# An antibody Fv against a peptidyl carrier protein

The target is a peptidyl carrier protein from Burkholderiales, possibly one domain of a longer chain. Such proteins hold intermediates during nonribosomal peptide synthesis.

Target sequence: MQRANAIVDRLTEFIGCSFLEKDDGELTADTPLLELNILDSASLFDVVDFVRNEWRVHIPANEIHPGNFASISQLDHLINRLLQHEASK

Starting Fv, heavy chain (HC) and light chain (LC): VH: QVQLVESGPEMRKPGESLKISCKTSGYRFTKYFIAWVRQLPGKGLQWMGIINPGNSDTRYHPSVQGHVTMSTDSSLTTAYLQWSSLKASDTGIYYCARNAAPTPEYLLFESWGQGTLVTVSS VL: DIQLTQSPDSLAVSLGERATINCKSSQSLLDDDGEFNGLAWYQHKSGQPPKLLFFWASWRASGVSDRFSGSGSGTDFTLTIDNLQAEDVALYYCQHGLGSPANFGQGTKLEIK

Numbering is sequential along each chain, and residues without an HC or LC label belong to the target. The site includes helical Leu34, Ser41, Ala42, Leu44, Phe45, Val48, Ala61, Pro66 and Phe69, with loop residues Asn37, His58, Ile64 and His65. Asp40 and Asp46 add negative charge.

Every structure here is computed, and every verdict on binding comes from a predicted interface score, not a measurement. Each mutant is compared with the parent, the best design up to that point.

## The light-chain aromatics and their surroundings

The first mutant combines HC Lys31His, LC Phe55Leu and LC Ser62Asn. It is far inferior by the score, and the model cannot place it reliably. In the parent, HC Lys31 forms a salt bridge with Asp46, LC Phe55 lies against Ser41 and Leu44, and LC Ser62 hydrogen-bonds to Asn37. A mostly neutral histidine and a smaller leucine may each give up a contact.

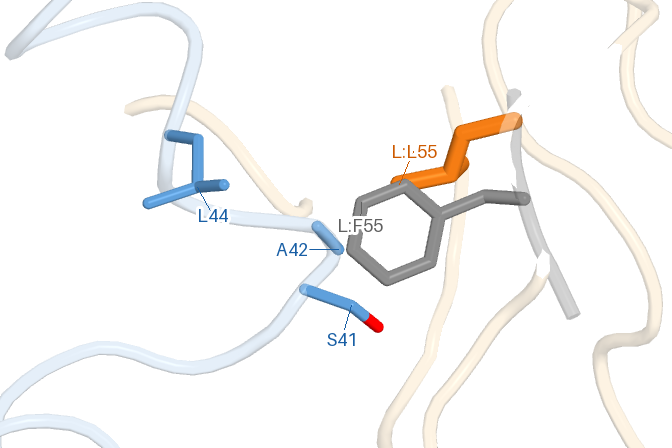
LC Phe55Leu near Ser41, Ala42 and Leu44, with the old side chain gray, the new one orange and target residues blue. Only one of the repeated predictions is pictured each time, with dashes for its possible hydrogen bonds; the text counts only contacts that most of the models share.

LC Phe36Arg with LC Trp59Phe is predicted to weaken binding greatly, leaving no dependable complex. LC Phe36 touches Phe45, Val48 and Ile64, greasy surroundings for a charge. LC Trp59 spreads across Leu34, Leu44, Ile64, His65, Pro66 and Phe69, a patch that a single ring probably covers less well.

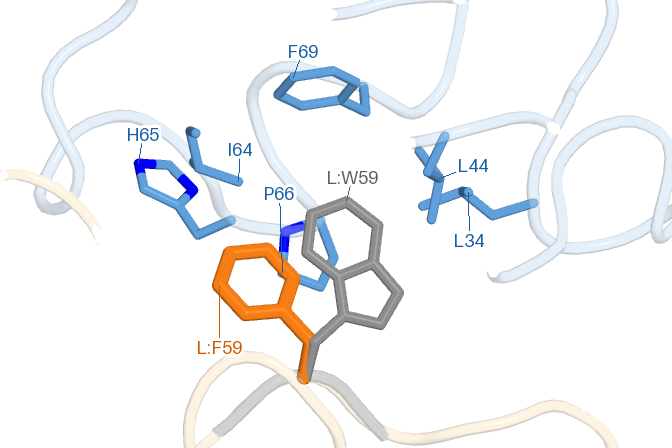
LC Trp59Phe laid onto the parent's pose, with Leu34, Leu44, Ile64 and Phe69.

## CDR-H3 at Ser41, CDR-L1 at His58

The next mutant carries HC Ala100Asp, HC Tyr106His and LC Glu35Arg. The calculation disfavors it. HC Asp100 gains a hydrogen bond to Ser41 and still touches Ala42, but loses the alanine's contact with Phe45, while HC His106 only grazes the ring that tyrosine rested against. LC Arg35 trades glutamate's salt bridge with Arg52 for one with Asp49 and now sits near a like charge, although LC Asp33 takes over pairing with Arg52. The new polar contacts seem not to repay the thinner cover on Phe45.

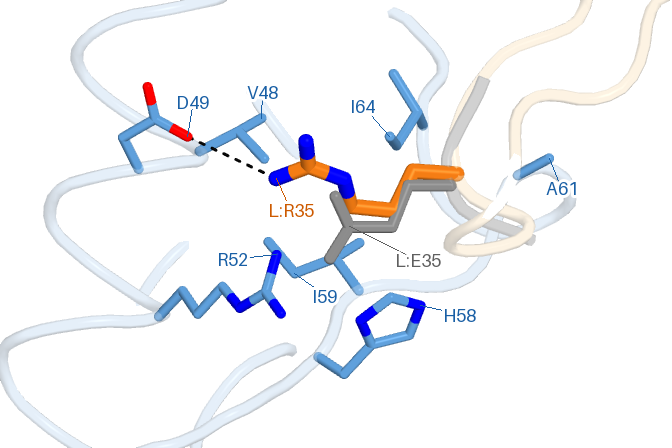
LC Glu35Arg with Asp49, Arg52 and His58.

With HC Ala100Phe and HC Glu110Asp, the Fv is much less likely to bind, by the model, and its position becomes uncertain. HC Ala100 fits against Ser41, Ala42 and Phe45, where a ring may lack room. Shortening HC Glu110 could break its hydrogen bond to Ser41 while leaving a negative charge near Asp40.

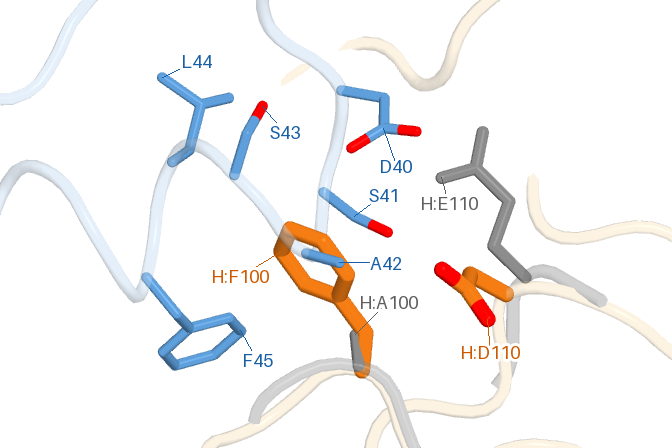
HC Ala100Phe and HC Glu110Asp laid onto the parent's pose, with Asp40, Ser41, Ala42 and Phe45.

Pairing HC Arg28Thr with LC Phe36Tyr gives a far inferior score and no trustworthy placement. HC Arg28 has no consistent target contact, and tyrosine keeps the ring with which LC Phe36 meets Phe45, Val48 and Ile64. The contacts do not explain so large a drop.

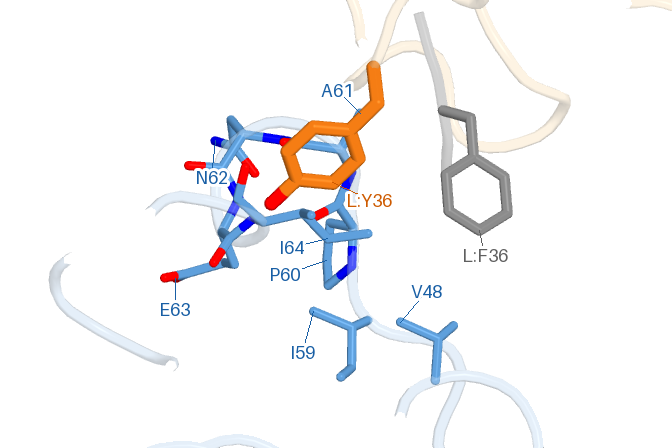
LC Phe36Tyr laid onto the parent's pose, with Val48, Ala61 and Ile64.

HC Ala101Gly together with LC Glu35Gln is predicted to strengthen binding, and this mutant becomes the parent. Without its methyl group, HC Gly101 only brushes Phe45. LC Gln35 gives up the Arg52 salt bridge and the His58 hydrogen bond, but stays against His58 and bonds to the Ile59 backbone. Unlike glutamate, an amide can donate a hydrogen bond and costs less to bury. That, or extra loop freedom from glycine, may underlie the gain.

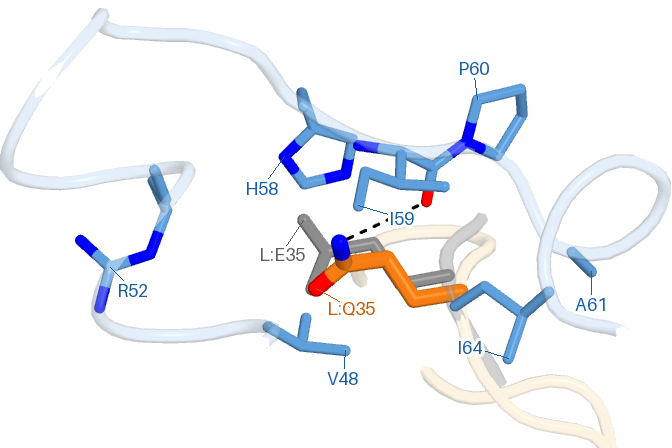
LC Glu35Gln with Arg52, His58 and Ile59.

LC Asn37Ile plus LC Phe55Arg is strongly disfavored by the calculation, which settles on no clear arrangement. LC Asn37 makes only a glancing contact with Ala61. LC Phe55, a framework residue, covers Ser41 and Leu44, and arginine there would probably bury a charge against the leucine.

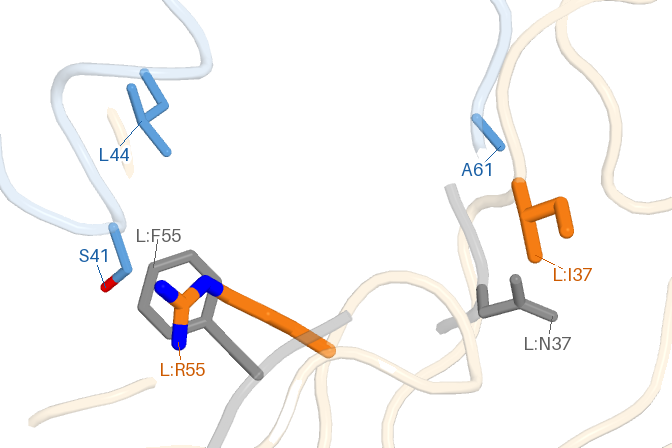
LC Phe55Arg and LC Asn37Ile with Ser41, Leu44 and Ala61.

Introducing HC Ala100Val and LC Asp33Thr makes binding much less likely, by the model, with no credible pose. Valine branches close to the backbone and may crowd Ser41, Ala42 and Phe45. LC Asp33 rests on His58 and shares a backbone hydrogen bond with it, which a branched threonine might disturb.

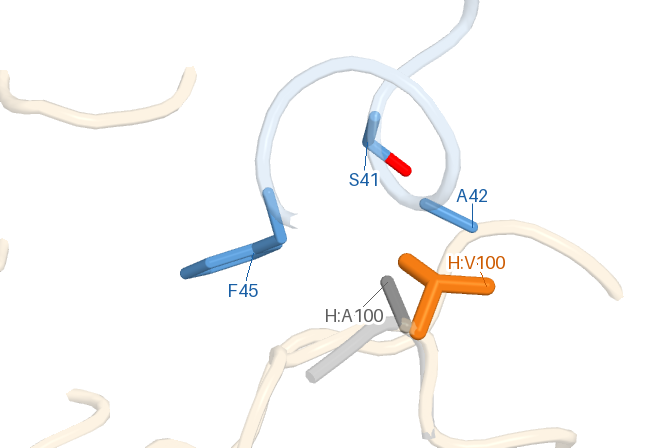
HC Ala100Val laid onto the parent's pose, with Ser41, Ala42 and Phe45.

The mutant with HC Phe33Trp and HC Ala100Ser is superior by the score, and both mutations carry forward. HC Ser100 keeps all of alanine's packing on Ser41, Ala42 and Phe45 and adds a hydrogen bond to Ser41. It thus makes the bond that aspartate made, without a charge or the loss of Phe45. Neither residue at HC 33 touches the target consistently, but an indirect contribution from tryptophan remains possible.

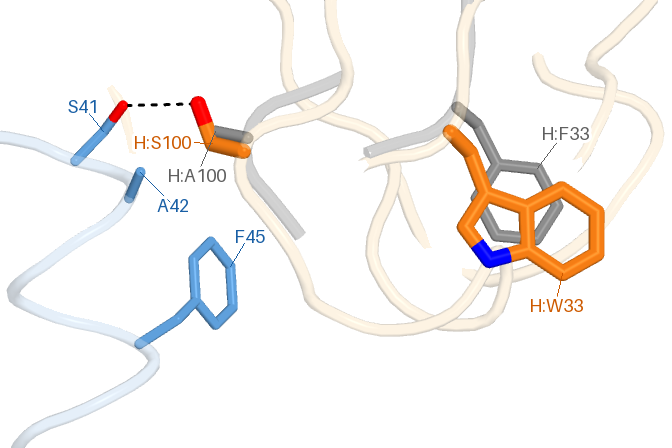
HC Ala100Ser and HC Phe33Trp with Ser41, Ala42 and Phe45.

## Around Phe45 and Ile64

Next come HC Leu107Ile, LC Gly34Asp and LC Phe36Tyr. The calculation favors the combination, which becomes the parent. HC 107 stays without a lasting target contact, and LC Asp34 preserves glycine's backbone hydrogen bond with Ala61. LC Tyr36 holds Phe45 and Ile64 but loses Val48, while LC Gln35 gains contact with Ile64. These small shifts leave the gain largely unexplained. The same tyrosine appeared in a far inferior mutant earlier, so its effect may depend on the accompanying residues.

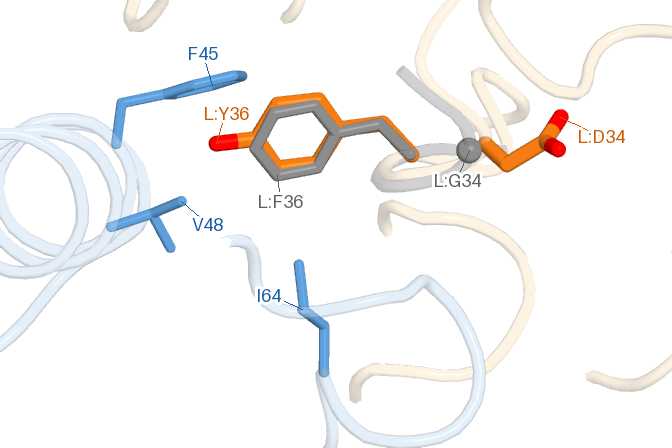
LC Phe36Tyr and LC Gly34Asp with Phe45, Val48 and Ile64.

A large loss of binding is predicted for HC Tyr32His, HC Gly101Ser and LC Trp59Arg together, and the complex is poorly defined. HC Tyr32 leans on Ala42, and HC Gly101 skims Phe45. The likeliest cause is LC Arg59, which replaces a broad ring with a flexible, charged chain on the mostly nonpolar patch around Leu44 and Phe69.

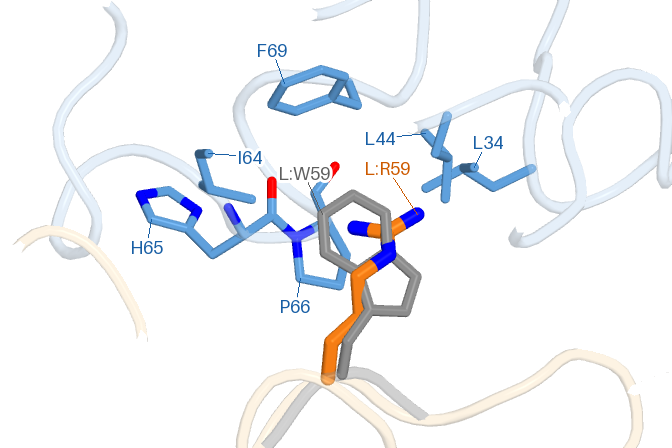
LC Trp59Arg laid onto the parent's pose, with Leu34, Leu44, Pro66 and Phe69.

HC Lys31Phe, HC Ser100Phe and LC Leu30Phe make a mutant that is far inferior by the score and cannot be positioned with confidence. Phenylalanine can supply neither the salt bridge to Asp46 nor the side-chain hydrogen bond to Ser41, and again looks too bulky for HC 100. LC Leu30 scarcely reaches Ala61, so its part is unclear.

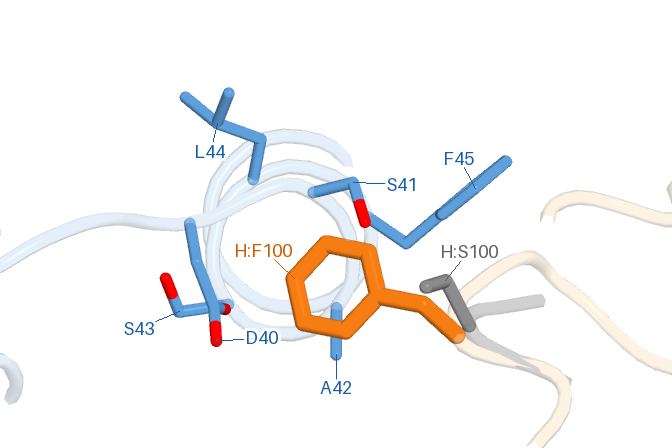
HC Ser100Phe laid onto the parent's pose, with Ser41, Ala42 and Phe45.

The model finds HC Ser100Gly with LC Tyr36Met much less likely to bind and offers no firm pose. Glycine removes the side chain that both bonds to Ser41 and fills the space beside Phe45. Methionine is hydrophobic, but lacks the flat, rigid face that LC Tyr36 presents to Phe45 and Ile64. Either loss could matter.

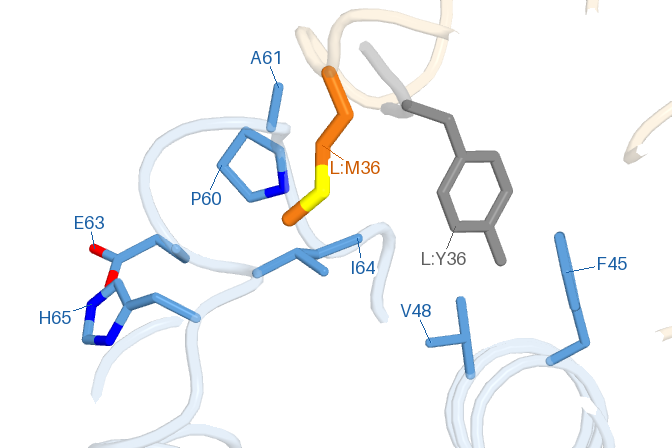
LC Tyr36Met laid onto the parent's pose, with Phe45, Val48 and Ile64.

## CDR-H3 and the neighboring light-chain surface

Combining HC Arg98Leu, HC Gly101Ser and HC Leu108Phe is heavily disfavored by the calculation, and the binding mode is unresolved. HC Arg98 lies at the fringe of Asp40 and Ala42, where its charge may offset the nearby acids. The other two mutations add bulk beside Phe45, which HC Leu108 already contacts, and could distort the loop.

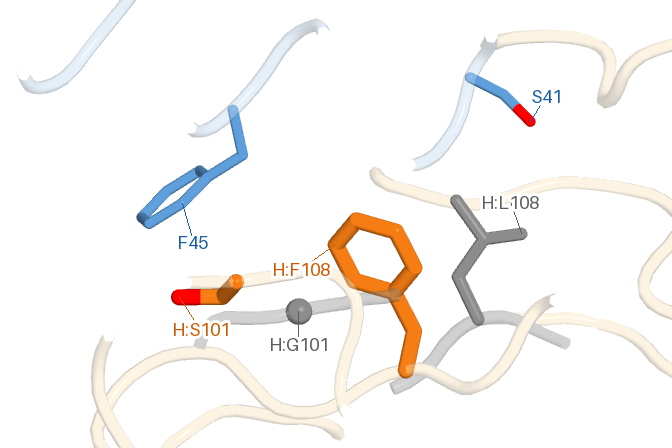
HC Leu108Phe and HC Gly101Ser with Ser41 and Phe45.

For HC Leu108Gln with HC Glu110Leu, predicted binding is much weaker and no reliable complex emerges. Glutamine brings a polar group to leucine's contact with Phe45. HC Leu110 removes a like charge near Asp40, but also the carboxylate that hydrogen-bonds to both the side chain and backbone of Ser41. Any electrostatic relief appears too small to cover these losses.

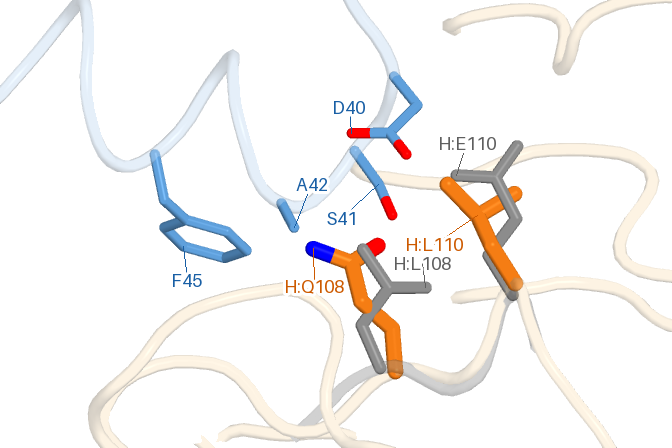
HC Glu110Leu and HC Leu108Gln laid onto the parent's pose, with Asp40, Ser41 and Phe45.

HC Gly101Phe and LC Trp56Asp together score far below the parent, with the Fv's placement in doubt. LC Trp56 spans Leu44, Phe45 and Ile64, so aspartate would probably leave both a gap and a charge among hydrophobic groups. A ring at HC 101 may also crowd Phe45.

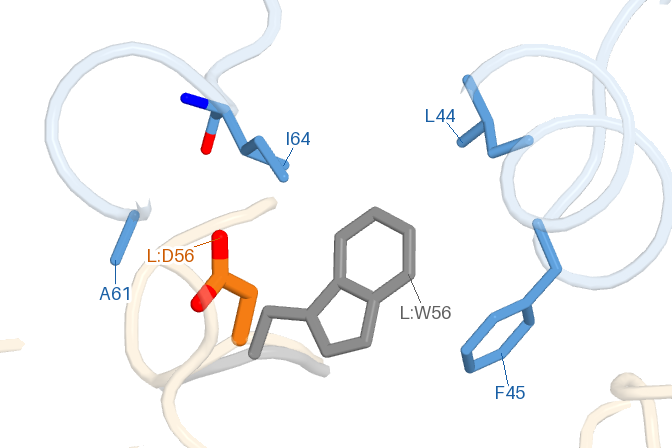
LC Trp56Asp laid onto the parent's pose, with Leu44, Phe45 and Ile64.

The mutant bearing HC Gly101Leu, LC Asn37Ser and LC Phe55Ile is, by the model, far less likely to bind and has no well-defined pose. LC Asn37 contributes little direct contact, and leucine may be too large for HC 101. Isoleucine keeps LC 55 nonpolar but, like leucine earlier, may not reproduce the ring's fit on Ser41 and Leu44.

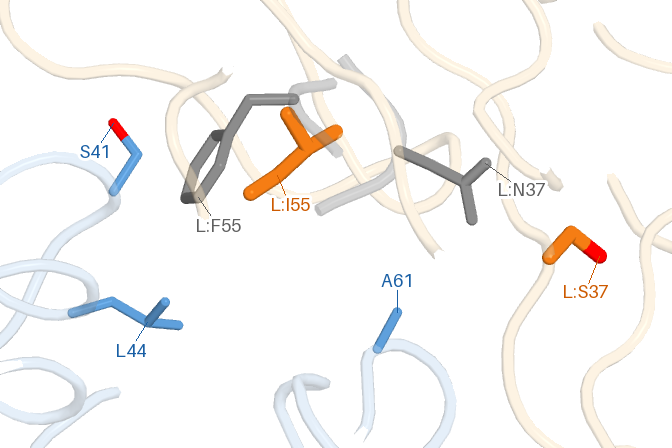
LC Phe55Ile and LC Asn37Ser with Ser41, Leu44 and Ala61.

LC Tyr36Glu, LC Phe55Glu and LC Ser62Gly are jointly predicted to weaken binding severely, and the model reaches no convincing complex. Carboxylates replace the rings that face Phe45, Ile64 and Leu44, where shedding water is probably costly. Glycine also removes the hydroxyl available to bond with Asn37.

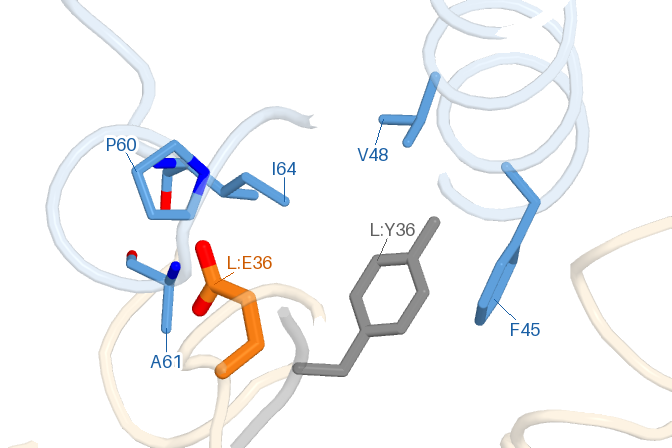
LC Tyr36Glu laid onto the parent's pose, with Phe45, Val48 and Ile64.

## The whole interface

The best design carries HC Phe33Trp, HC Ala100Ser, HC Ala101Gly, HC Leu107Ile, LC Gly34Asp, LC Glu35Gln and LC Phe36Tyr. It is far superior to the start by the score, and its interface is predicted with confidence.

Final sequence: VH: QVQLVESGPEMRKPGESLKISCKTSGYRFTKYWIAWVRQLPGKGLQWMGIINPGNSDTRYHPSVQGHVTMSTDSSLTTAYLQWSSLKASDTGIYYCARNSGPTPEYILFESWGQGTLVTVSS VL: DIQLTQSPDSLAVSLGERATINCKSSQSLLDDDDQYNGLAWYQHKSGQPPKLLFFWASWRASGVSDRFSGSGSGTDFTLTIDNLQAEDVALYYCQHGLGSPANFGQGTKLEIK

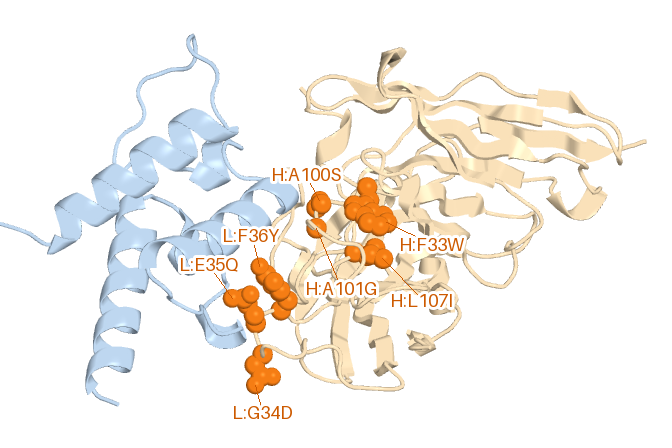
The final complex, target pale blue and binder pale orange, with side chains that differ from the start as orange spheres.

No mutation is tested alone, so the preferences at single positions are inferences. The predictions favor broad aromatic cover of the hydrophobic surface around Leu44, Phe45 and Ile64: phenylalanine at LC 55, tryptophan at LC 56 and LC 59, and tyrosine or phenylalanine at LC 36. HC Pro102, HC Tyr106 and HC Leu108 complete the packing on Phe45, and HC Tyr32 covers Ala42.

Near Ser41 they favor a small, neutral side chain at HC 100, preferably serine, with glycine at HC 101 and glutamate at HC 110, whose hydrogen bonds seem worth the proximity of Asp40. At the rim, the favored design pairs HC Lys31 with Asp46, LC Ser62 with Asn37 and neutral LC Gln35 with the Ile59 backbone, while the LC 34 backbone bonds to Ala61.

The calculations argue against charging or shrinking the light-chain aromatics, placing anything larger than alanine at HC 101, putting bulky, branched or acidic side chains or glycine at HC 100, and trading cover on Phe45 for extra polar contacts.